The starting design is an antibody Fv set against a TfoX N-terminal domain-containing protein from Archaea.

Target sequence: MPSGANSLEKVRSVLPEITARKMMGEYLLYMDGILFGGIYDDRLLLKITKASSTMLKEYDSALPYDGGGEMILFSEPYDEELLKKVVMAMVPELRK

Starting design: VH: QVQLVQSGAEVKKPGSSVKVSCKASGGDFSKLSISWVRQAPGQGLEWMGGIVIIYDMTNYAQKFQGRVTITADESSAYMELSSLRSEDTAVYYCATRDPNTKILDYLYWGQGTLVTVSS VL: DIQMTQSPSTLSASVGDRVTITCRASQNIFKVLAWYQQKPGKAPNLLIYKASKLLTGVPSRFSGSGSGTEFTLTISSLQPDDLATYYCQQQYDGVTFGQGTKVEVK

Computed backbone of the complex, before any changes:
Amino acid sequence: MPSGANSLEKVRSVLPEITARKMMGEYLLYMDGILFGGIYDDRLLLKITKASSTMLKEYDSALPYDGGGEMILFSEPYDEELLKKVVMAMVPELRK
Amino acid sequence: QVQLVQSGAEVKKPGSSVKVSCKASGGDFSKLSISWVRQAPGQGLEWMGGIVIIYDMTNYAQKFQGRVTITADESSAYMELSSLRSEDTAVYYCATRDPNTKILDYLYWGQGTLVTVSS
Amino acid sequence: DIQMTQSPSTLSASVGDRVTITCRASQNIFKVLAWYQQKPGKAPNLLIYKASKLLTGVPSRFSGSGSGTEFTLTISSLQPDDLATYYCQQQYDGVTFGQGTKVEVK
């Protein structure tokens, strides 16, 4: 399902530094040029990394699409401070 | 809860195509993602592709890109494999997760469809 | 592509034995791993998801453990109904299965 611009704007309000690439109706999300997650069917999904899985502990999971790989579902309403901390911790891991 | 019933066995010649059906019941079909997994005789399981029904969005394993087409109607998913070769002889399964739980792995499987490709 | 390698390929055991099957991923998949059981002529059945979570209705003698690249499926006391082929499956990046482990009666 295509994701709406409103979903991207909600994430940008928390993470103004991100860039996004629209691909097949969804958004790929980058911080410092590093892909950390996406918006799929208006859901914010984060890559599973040591940081995200440790900091989010009992997270819900979702697939961006069938065969696309399991990700962490970061549910609304966003805990903005947590989201900032998690994404910032993920970036150094993903850069490697 | 969800039940998947597949079409019957088929014998095909090399170079032809086969289309296997997977009829779903016992749930809201539009909420399903249907995947296709095959198993050659005496071999393991191989994921081929899938469809997210409500979005009509397909994804294919690289190995099958260009030969497989997955489609759906109101109650069934279909997998068509073209340019058949003898190594395509396998049992073809459809499978889906439970859309009402957080389990993302394949809980419901069809009974399998044997496709034999022989000259 | 993430390669999933199971060991052993075939395992002979007696009823009542503790059986351990290993699955190794070619890269870190965290806990994004499932185990399936398949009996001859039947579709696979899901046993365990997220490496260690037992599906409702699966006997408690089955357990899973591991994370990262190495995972195990354990049957604490093998029963005749457990004679089957077992597959691990990752869904961290794409979908791939291990080649299977056939469990036979000694």

Binder residues carry H: (heavy chain) or L: (light chain), and target residues have no prefix. Numbering is sequential along each chain. The heavy chain meets mainly the target loop from D60 to E70, while the light chain touches parts of that loop along with I48 and T49. All structures and binding effects here come from computation, and none is measured.

## Mutant 1: H:L107A

Problem: H:L107, in CDR-H3, has no lasting contact with the target. What does H:L107A do?

Solution: The mutation is predicted to be tolerated, with no clear change, so the starting design remains the current lead. Alanine makes no contact either, though L:K53 gains a salt bridge with E58. The leucine appears dispensable.

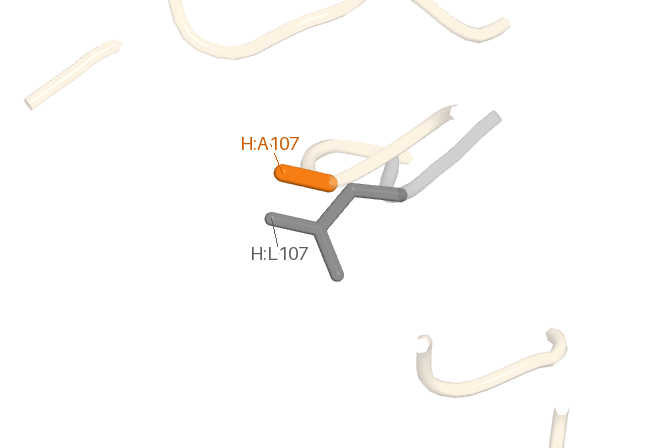
H:L107A, with no target residue near enough to draw; close-ups show old side chains in gray, new ones in orange and target residues in blue. In every panel, a dashed line is a polar contact in that particular model; a bond that most other predictions lack is treated as absent in the text.

## Mutant 2: H:K102H and L:K50S

Problem: H:K102 in CDR-H3 forms a salt bridge with D60, and L:K50 in CDR-L2 hydrogen-bonds to S61. How do H:K102H and L:K50S fare together?

Solution: Predicted binding is reduced. Neither replacement holds a contact. This acidic stretch probably suits long, positive side chains, though the two effects cannot be separated.

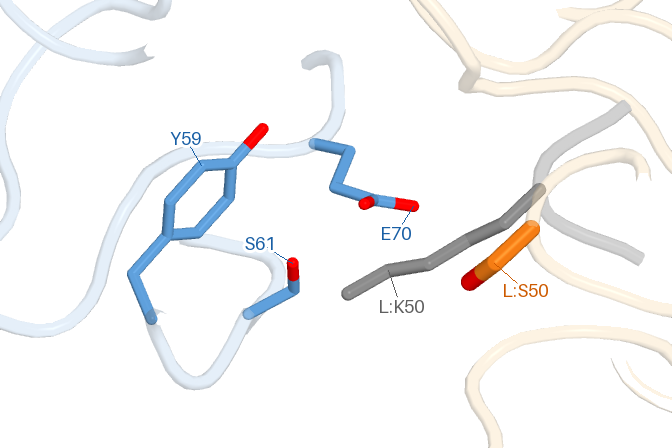
L:K50S with target Y59, S61 and E70.

## Mutant 3: H:S35N and L:V32I

Problem: H:S35 in CDR-H1 hydrogen-bonds to D66, and L:V32 in CDR-L1 rests against E70. What follows from H:S35N with L:V32I?

Solution: The predicted loss is large, and the complex cannot be modelled reliably. Both side chains grow, so crowding at either site is plausible.

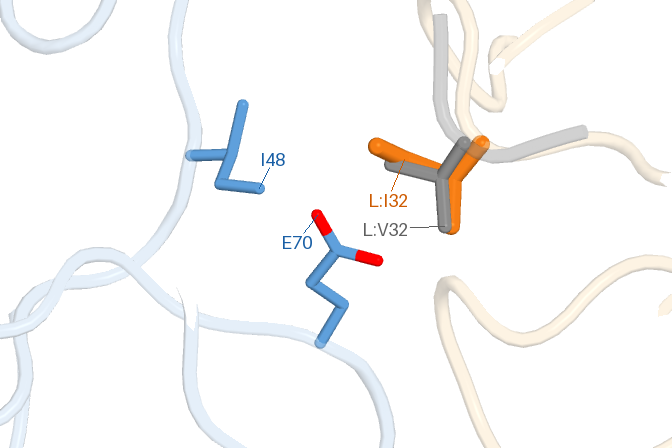
L:V32I with target I48 and E70.

## Mutant 4: H:N59L and H:L104M

Problem: H:N59 in CDR-H2 hydrogen-bonds to the D66 backbone, while H:L104 in CDR-H3 lies against S61, A62, L63 and E70. What do H:N59L and H:L104M bring?

Solution: This mutant is expected to be a weaker binder. Methionine keeps the same neighbours. H:L59 touches Y65 and G67, but its nonpolar side chain cannot supply the hydrogen bond, which may explain part of the loss.

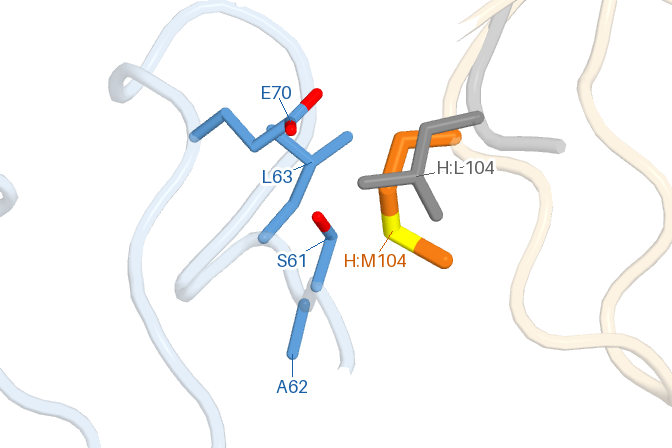
H:L104M with target S61, A62, L63 and E70.

## Mutant 5: H:S35Y

Problem: H:S35Y puts an aromatic ring where serine hydrogen-bonds to D66. What is the effect?

Solution: It is predicted to be severely damaging. Tyrosine presses against D66 without the hydrogen bond, while H:S33 loses D66 and L:Q91 loses L63. The ring is probably too bulky to let the loop settle.

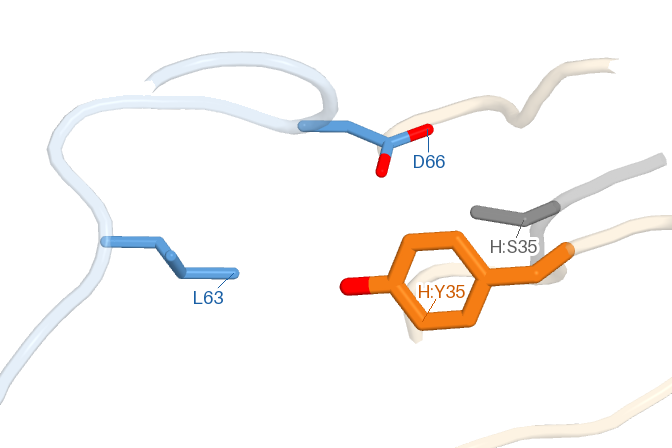
H:S35Y with target L63 and D66.

## Mutant 6: H:L104A

Problem: H:L104A trims the side chain that meets S61, A62, L63 and E70. How does binding respond?

Solution: The result is a predicted loss. Alanine reaches only L63 and E70, and the hydrogen bonds from H:N59 and L:K50 disappear. A methyl group seems too small to fill this site.

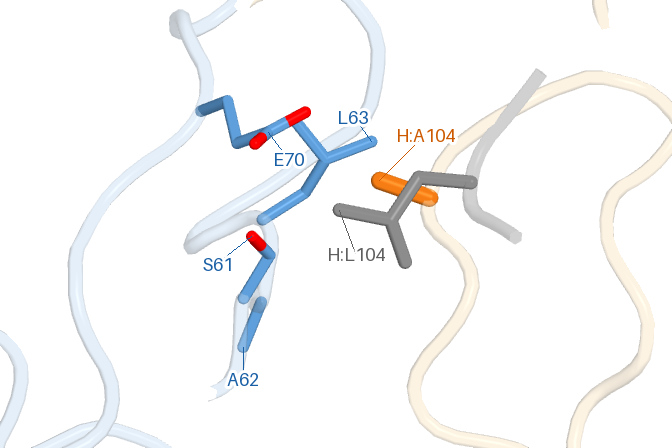
H:L104A with target S61, A62, L63 and E70.

## Mutant 7: H:Y55F and L:Y92Q

Problem: H:Y55 in CDR-H2 touches M1 and hydrogen-bonds to D41. L:Y92 in CDR-L3 lies against I48 and hydrogen-bonds to its backbone. What happens with H:Y55F and L:Y92Q?

Solution: Predicted binding is sharply reduced, and no dependable placement emerges. One mutation removes a hydroxyl and the other an aromatic ring, and either could be responsible.

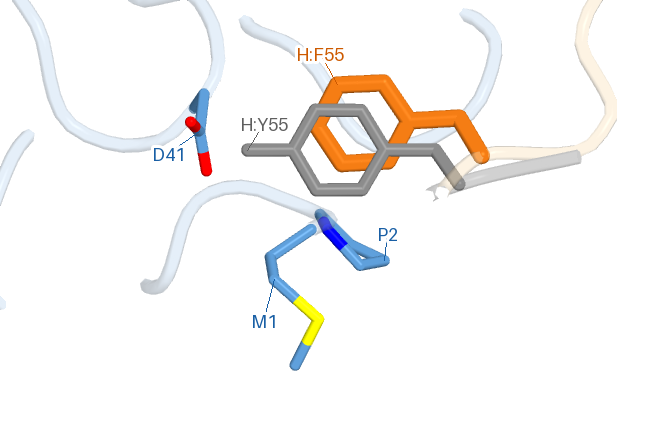
H:Y55F with target M1, P2 and D41.

## Mutant 8: H:L104V

Problem: H:L104V places a shorter, branched side chain beside S61, A62, L63 and E70. How does it compare?

Solution: It is predicted to be advantageous and becomes the current lead. Valine keeps all of leucine's partners. L:K50 trades its S61 hydrogen bond for contact with Y59, and H:D105 comes near the like-charged E70. Valine probably fills the site better than alanine while allowing a closer fit than leucine.

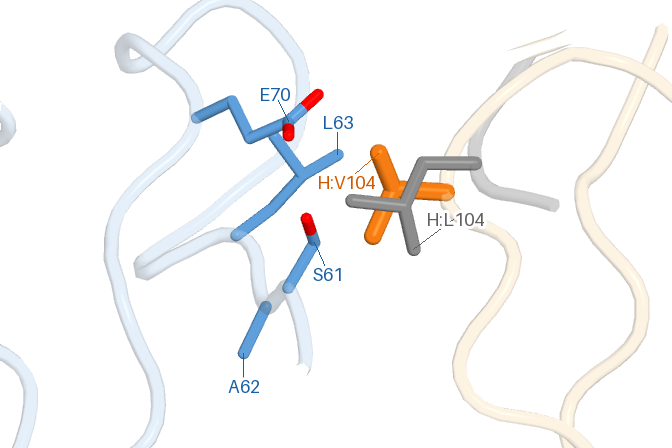
H:L104V with target S61, A62, L63 and E70.

## Mutant 9: L:F30L and L:V32I

Problem: In CDR-L1, L:F30 covers target I48, T49 and K50, and L:V32 meets E70. What comes of L:F30L with L:V32I?

Solution: The pair is far inferior by the score and yields no trustworthy model of the complex. L:V32I also appears in mutant 3, which makes it suspect, but losing the phenylalanine ring could matter as much.

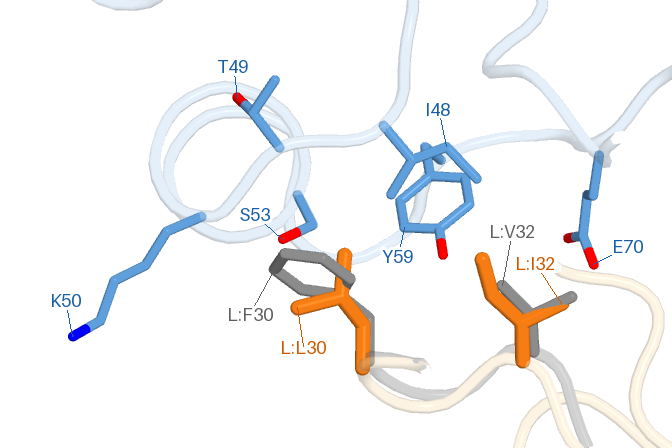
L:F30L and L:V32I with target I48, T49, K50, S53, Y59 and E70.

## Mutant 10: H:I54S and H:Y106I

Problem: H:I54 in CDR-H2 only grazes M1, and H:Y106 in CDR-H3 has no stable target contact. What do H:I54S and H:Y106I change?

Solution: Predicted binding is greatly improved, making this the current lead. Neither new residue holds a target contact. However, H:R97 in CDR-H3 now touches L63 and forms a salt bridge with D66, and framework H:W47 also reaches D66, while L:Q91 loses L63. The benefit is probably indirect, through a rearrangement that neither mutation can claim alone.

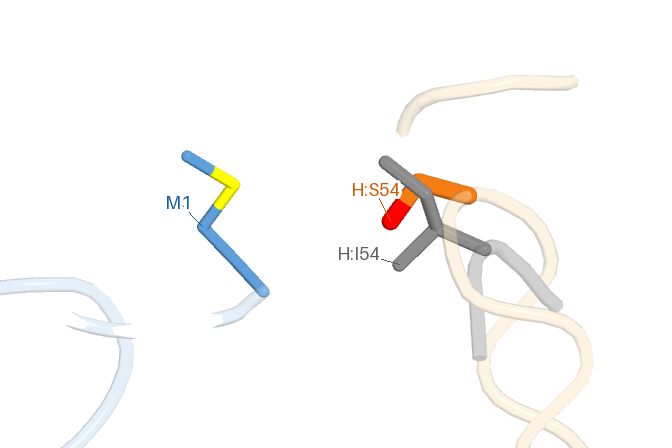
H:I54S with target M1.

## Mutant 11: H:S35K

Problem: H:S35K offers a positive charge in place of serine's hydrogen bond to D66. What results?

Solution: A weaker binder is expected. Lysine forms a salt bridge with D66, but H:R97 loses both D66 and L63, and H:W47 loses D66. The long side chain seems to displace a better arrangement.

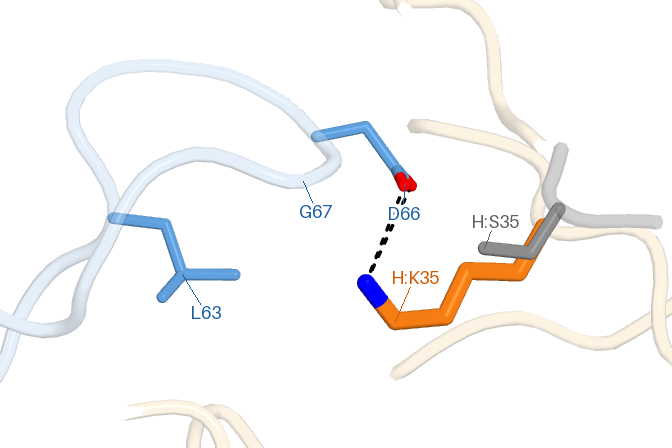
H:S35K with target L63, D66 and G67.

## Mutant 12: H:V104L

Problem: H:V104 contacts S61, A62, L63 and E70. How does H:V104L, the return to leucine, behave in the current lead?

Solution: It brings a large predicted loss. Leucine touches the same residues and L:K50 regains S61, but H:R97 loses L63 and D66. The extra length may hold the target loop away from the arginine.

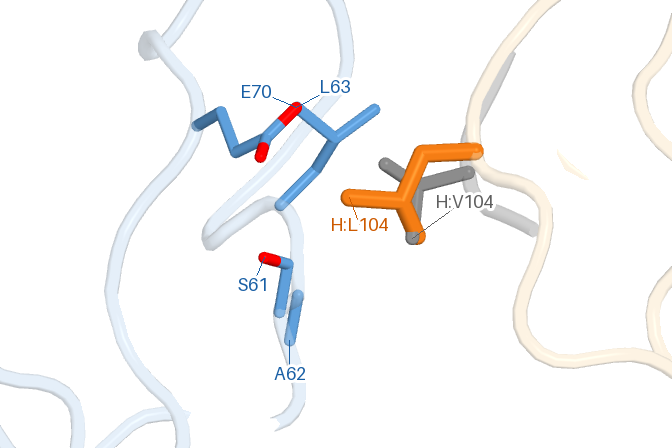
H:V104L with target S61, A62, L63 and E70.

## Mutant 13: L:F30V and L:V95S

Problem: L:F30 spans target I48, T49 and K50, while L:V95 in CDR-L3 just brushes G67. What is the effect of L:F30V with L:V95S?

Solution: Together they are predicted to be highly damaging. L:V30 no longer reaches target K50, and L:S95 makes no steady contact. New contacts appear elsewhere, but those of H:R97 vanish. Either smaller side chain might let the target shift.

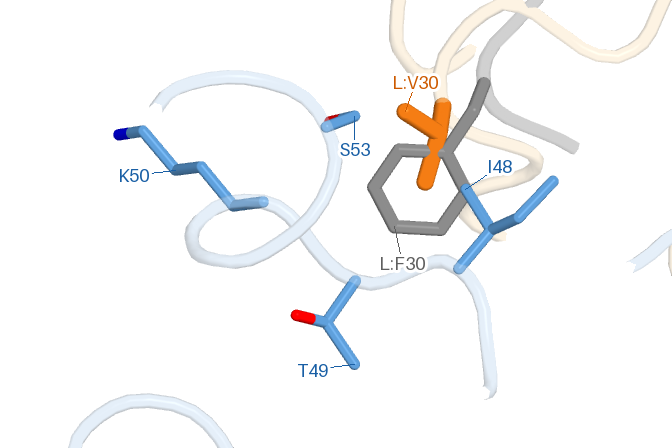
L:F30V with target I48, T49, K50 and S53.

## Mutant 14: H:S33A and L:F30W

Problem: H:S33 in CDR-H1 sits against D66, and L:F30 against target I48, T49 and K50. How do H:S33A and L:F30W perform?

Solution: Predicted binding falls steeply. Both replacements keep their partners, yet H:R97 loses its contacts and H:W47 loses D66. The local contacts do not reveal which mutation causes this.

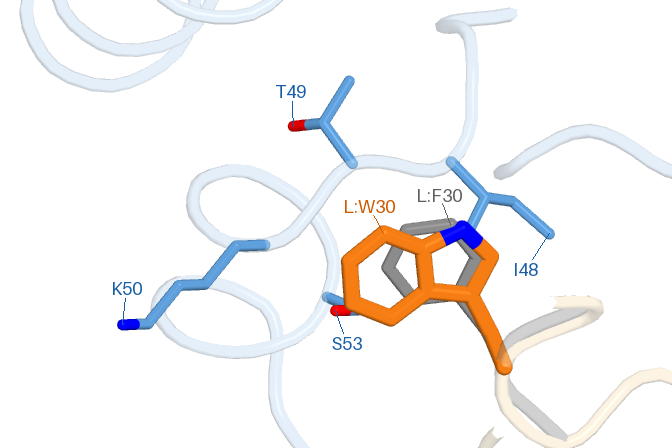
L:F30W with target I48, T49, K50 and S53.

## Mutant 15: H:Y55D and H:N59T

Problem: H:Y55 now rests on M1 and P2. H:N59 touches Y65 and hydrogen-bonds to the backbone of D66 and G67. What do H:Y55D and H:N59T do?

Solution: They give a predicted gain and are carried into the current lead. H:D55 has no lasting contact, while H:T59 keeps the D66 backbone hydrogen bond and lies against G67. Contact with the target's N-terminus appears unnecessary. Compact, polar threonine may suit the loop, but its share is not isolated.

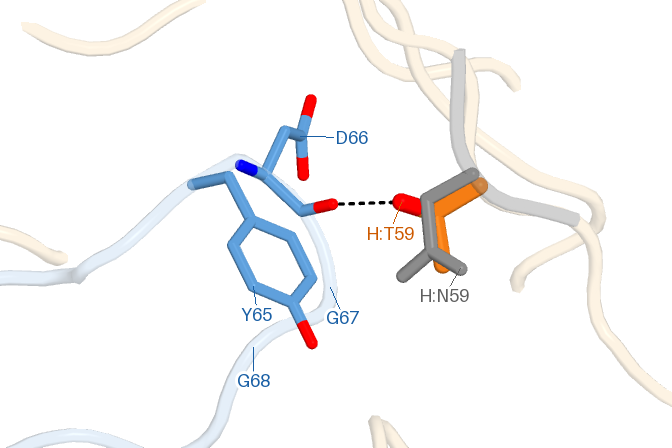
H:N59T with target Y65, D66, G67 and G68.

## Mutant 16: H:S35Q

Problem: H:S35Q lengthens the hydrogen-bonding partner of D66 without adding charge. What follows?

Solution: The mutant is inferior by the score. Glutamine touches D66 without a hydrogen bond. H:S33 supplies one instead, but H:R97 loses L63 and H:T59 loses G67. As with the other replacements here, size is the likely obstacle.

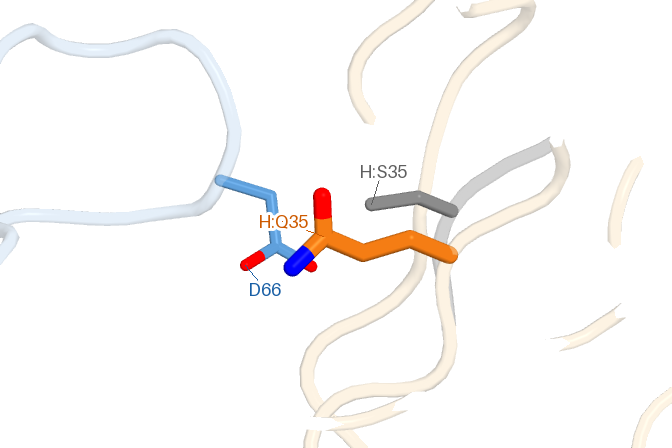
H:S35Q with target D66.

## The resulting design

The best design is mutant 15, carrying H:I54S, H:Y55D, H:N59T, H:L104V and H:Y106I with an unchanged light chain. Its interface is modelled with confidence, and its predicted binding is far better than at the start.

Final design: VH: QVQLVQSGAEVKKPGSSVKVSCKASGGDFSKLSISWVRQAPGQGLEWMGGIVISDDMTTYAQKFQGRVTITADESSAYMELSSLRSEDTAVYYCATRDPNTKIVDILYWGQGTLVTVSS VL: DIQMTQSPSTLSASVGDRVTITCRASQNIFKVLAWYQQKPGKAPNLLIYKASKLLTGVPSRFSGSGSGTEFTLTISSLQPDDLATYYCQQQYDGVTFGQGTKVEVK

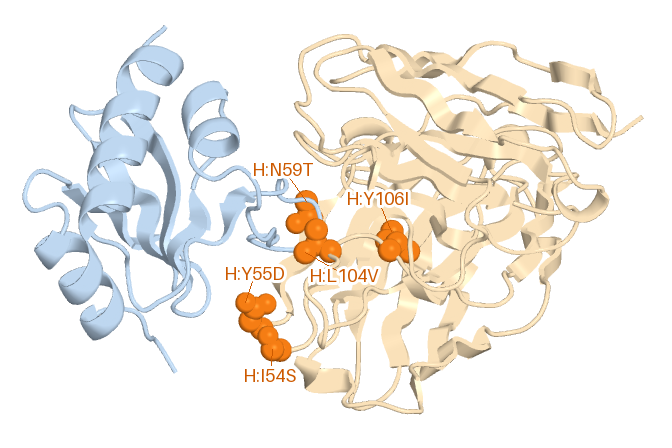
The whole final complex, with the target pale blue, the binder pale orange and side chains that differ from the start as orange spheres.

## What the target wants

The predictions favor a close fit around D66: a small hydroxyl at H:S35, a salt bridge from H:R97 and a polar partner for its backbone at H:T59. Beside L63, they favor the compact hydrophobic H:V104 over alanine or leucine. With less certainty, because these were changed only in pairs, they favor lysines at H:K102 and L:K50 near Y59 and D60, the aromatic L:F30 and L:Y92 against I48, and the small L:V32 at E70.

They disfavor larger side chains at H:S35, even one that adds a salt bridge, and changes that pull H:R97 away from the loop. Positions with little target contact also deserve attention, since the largest predicted gain comes from changing two of them together.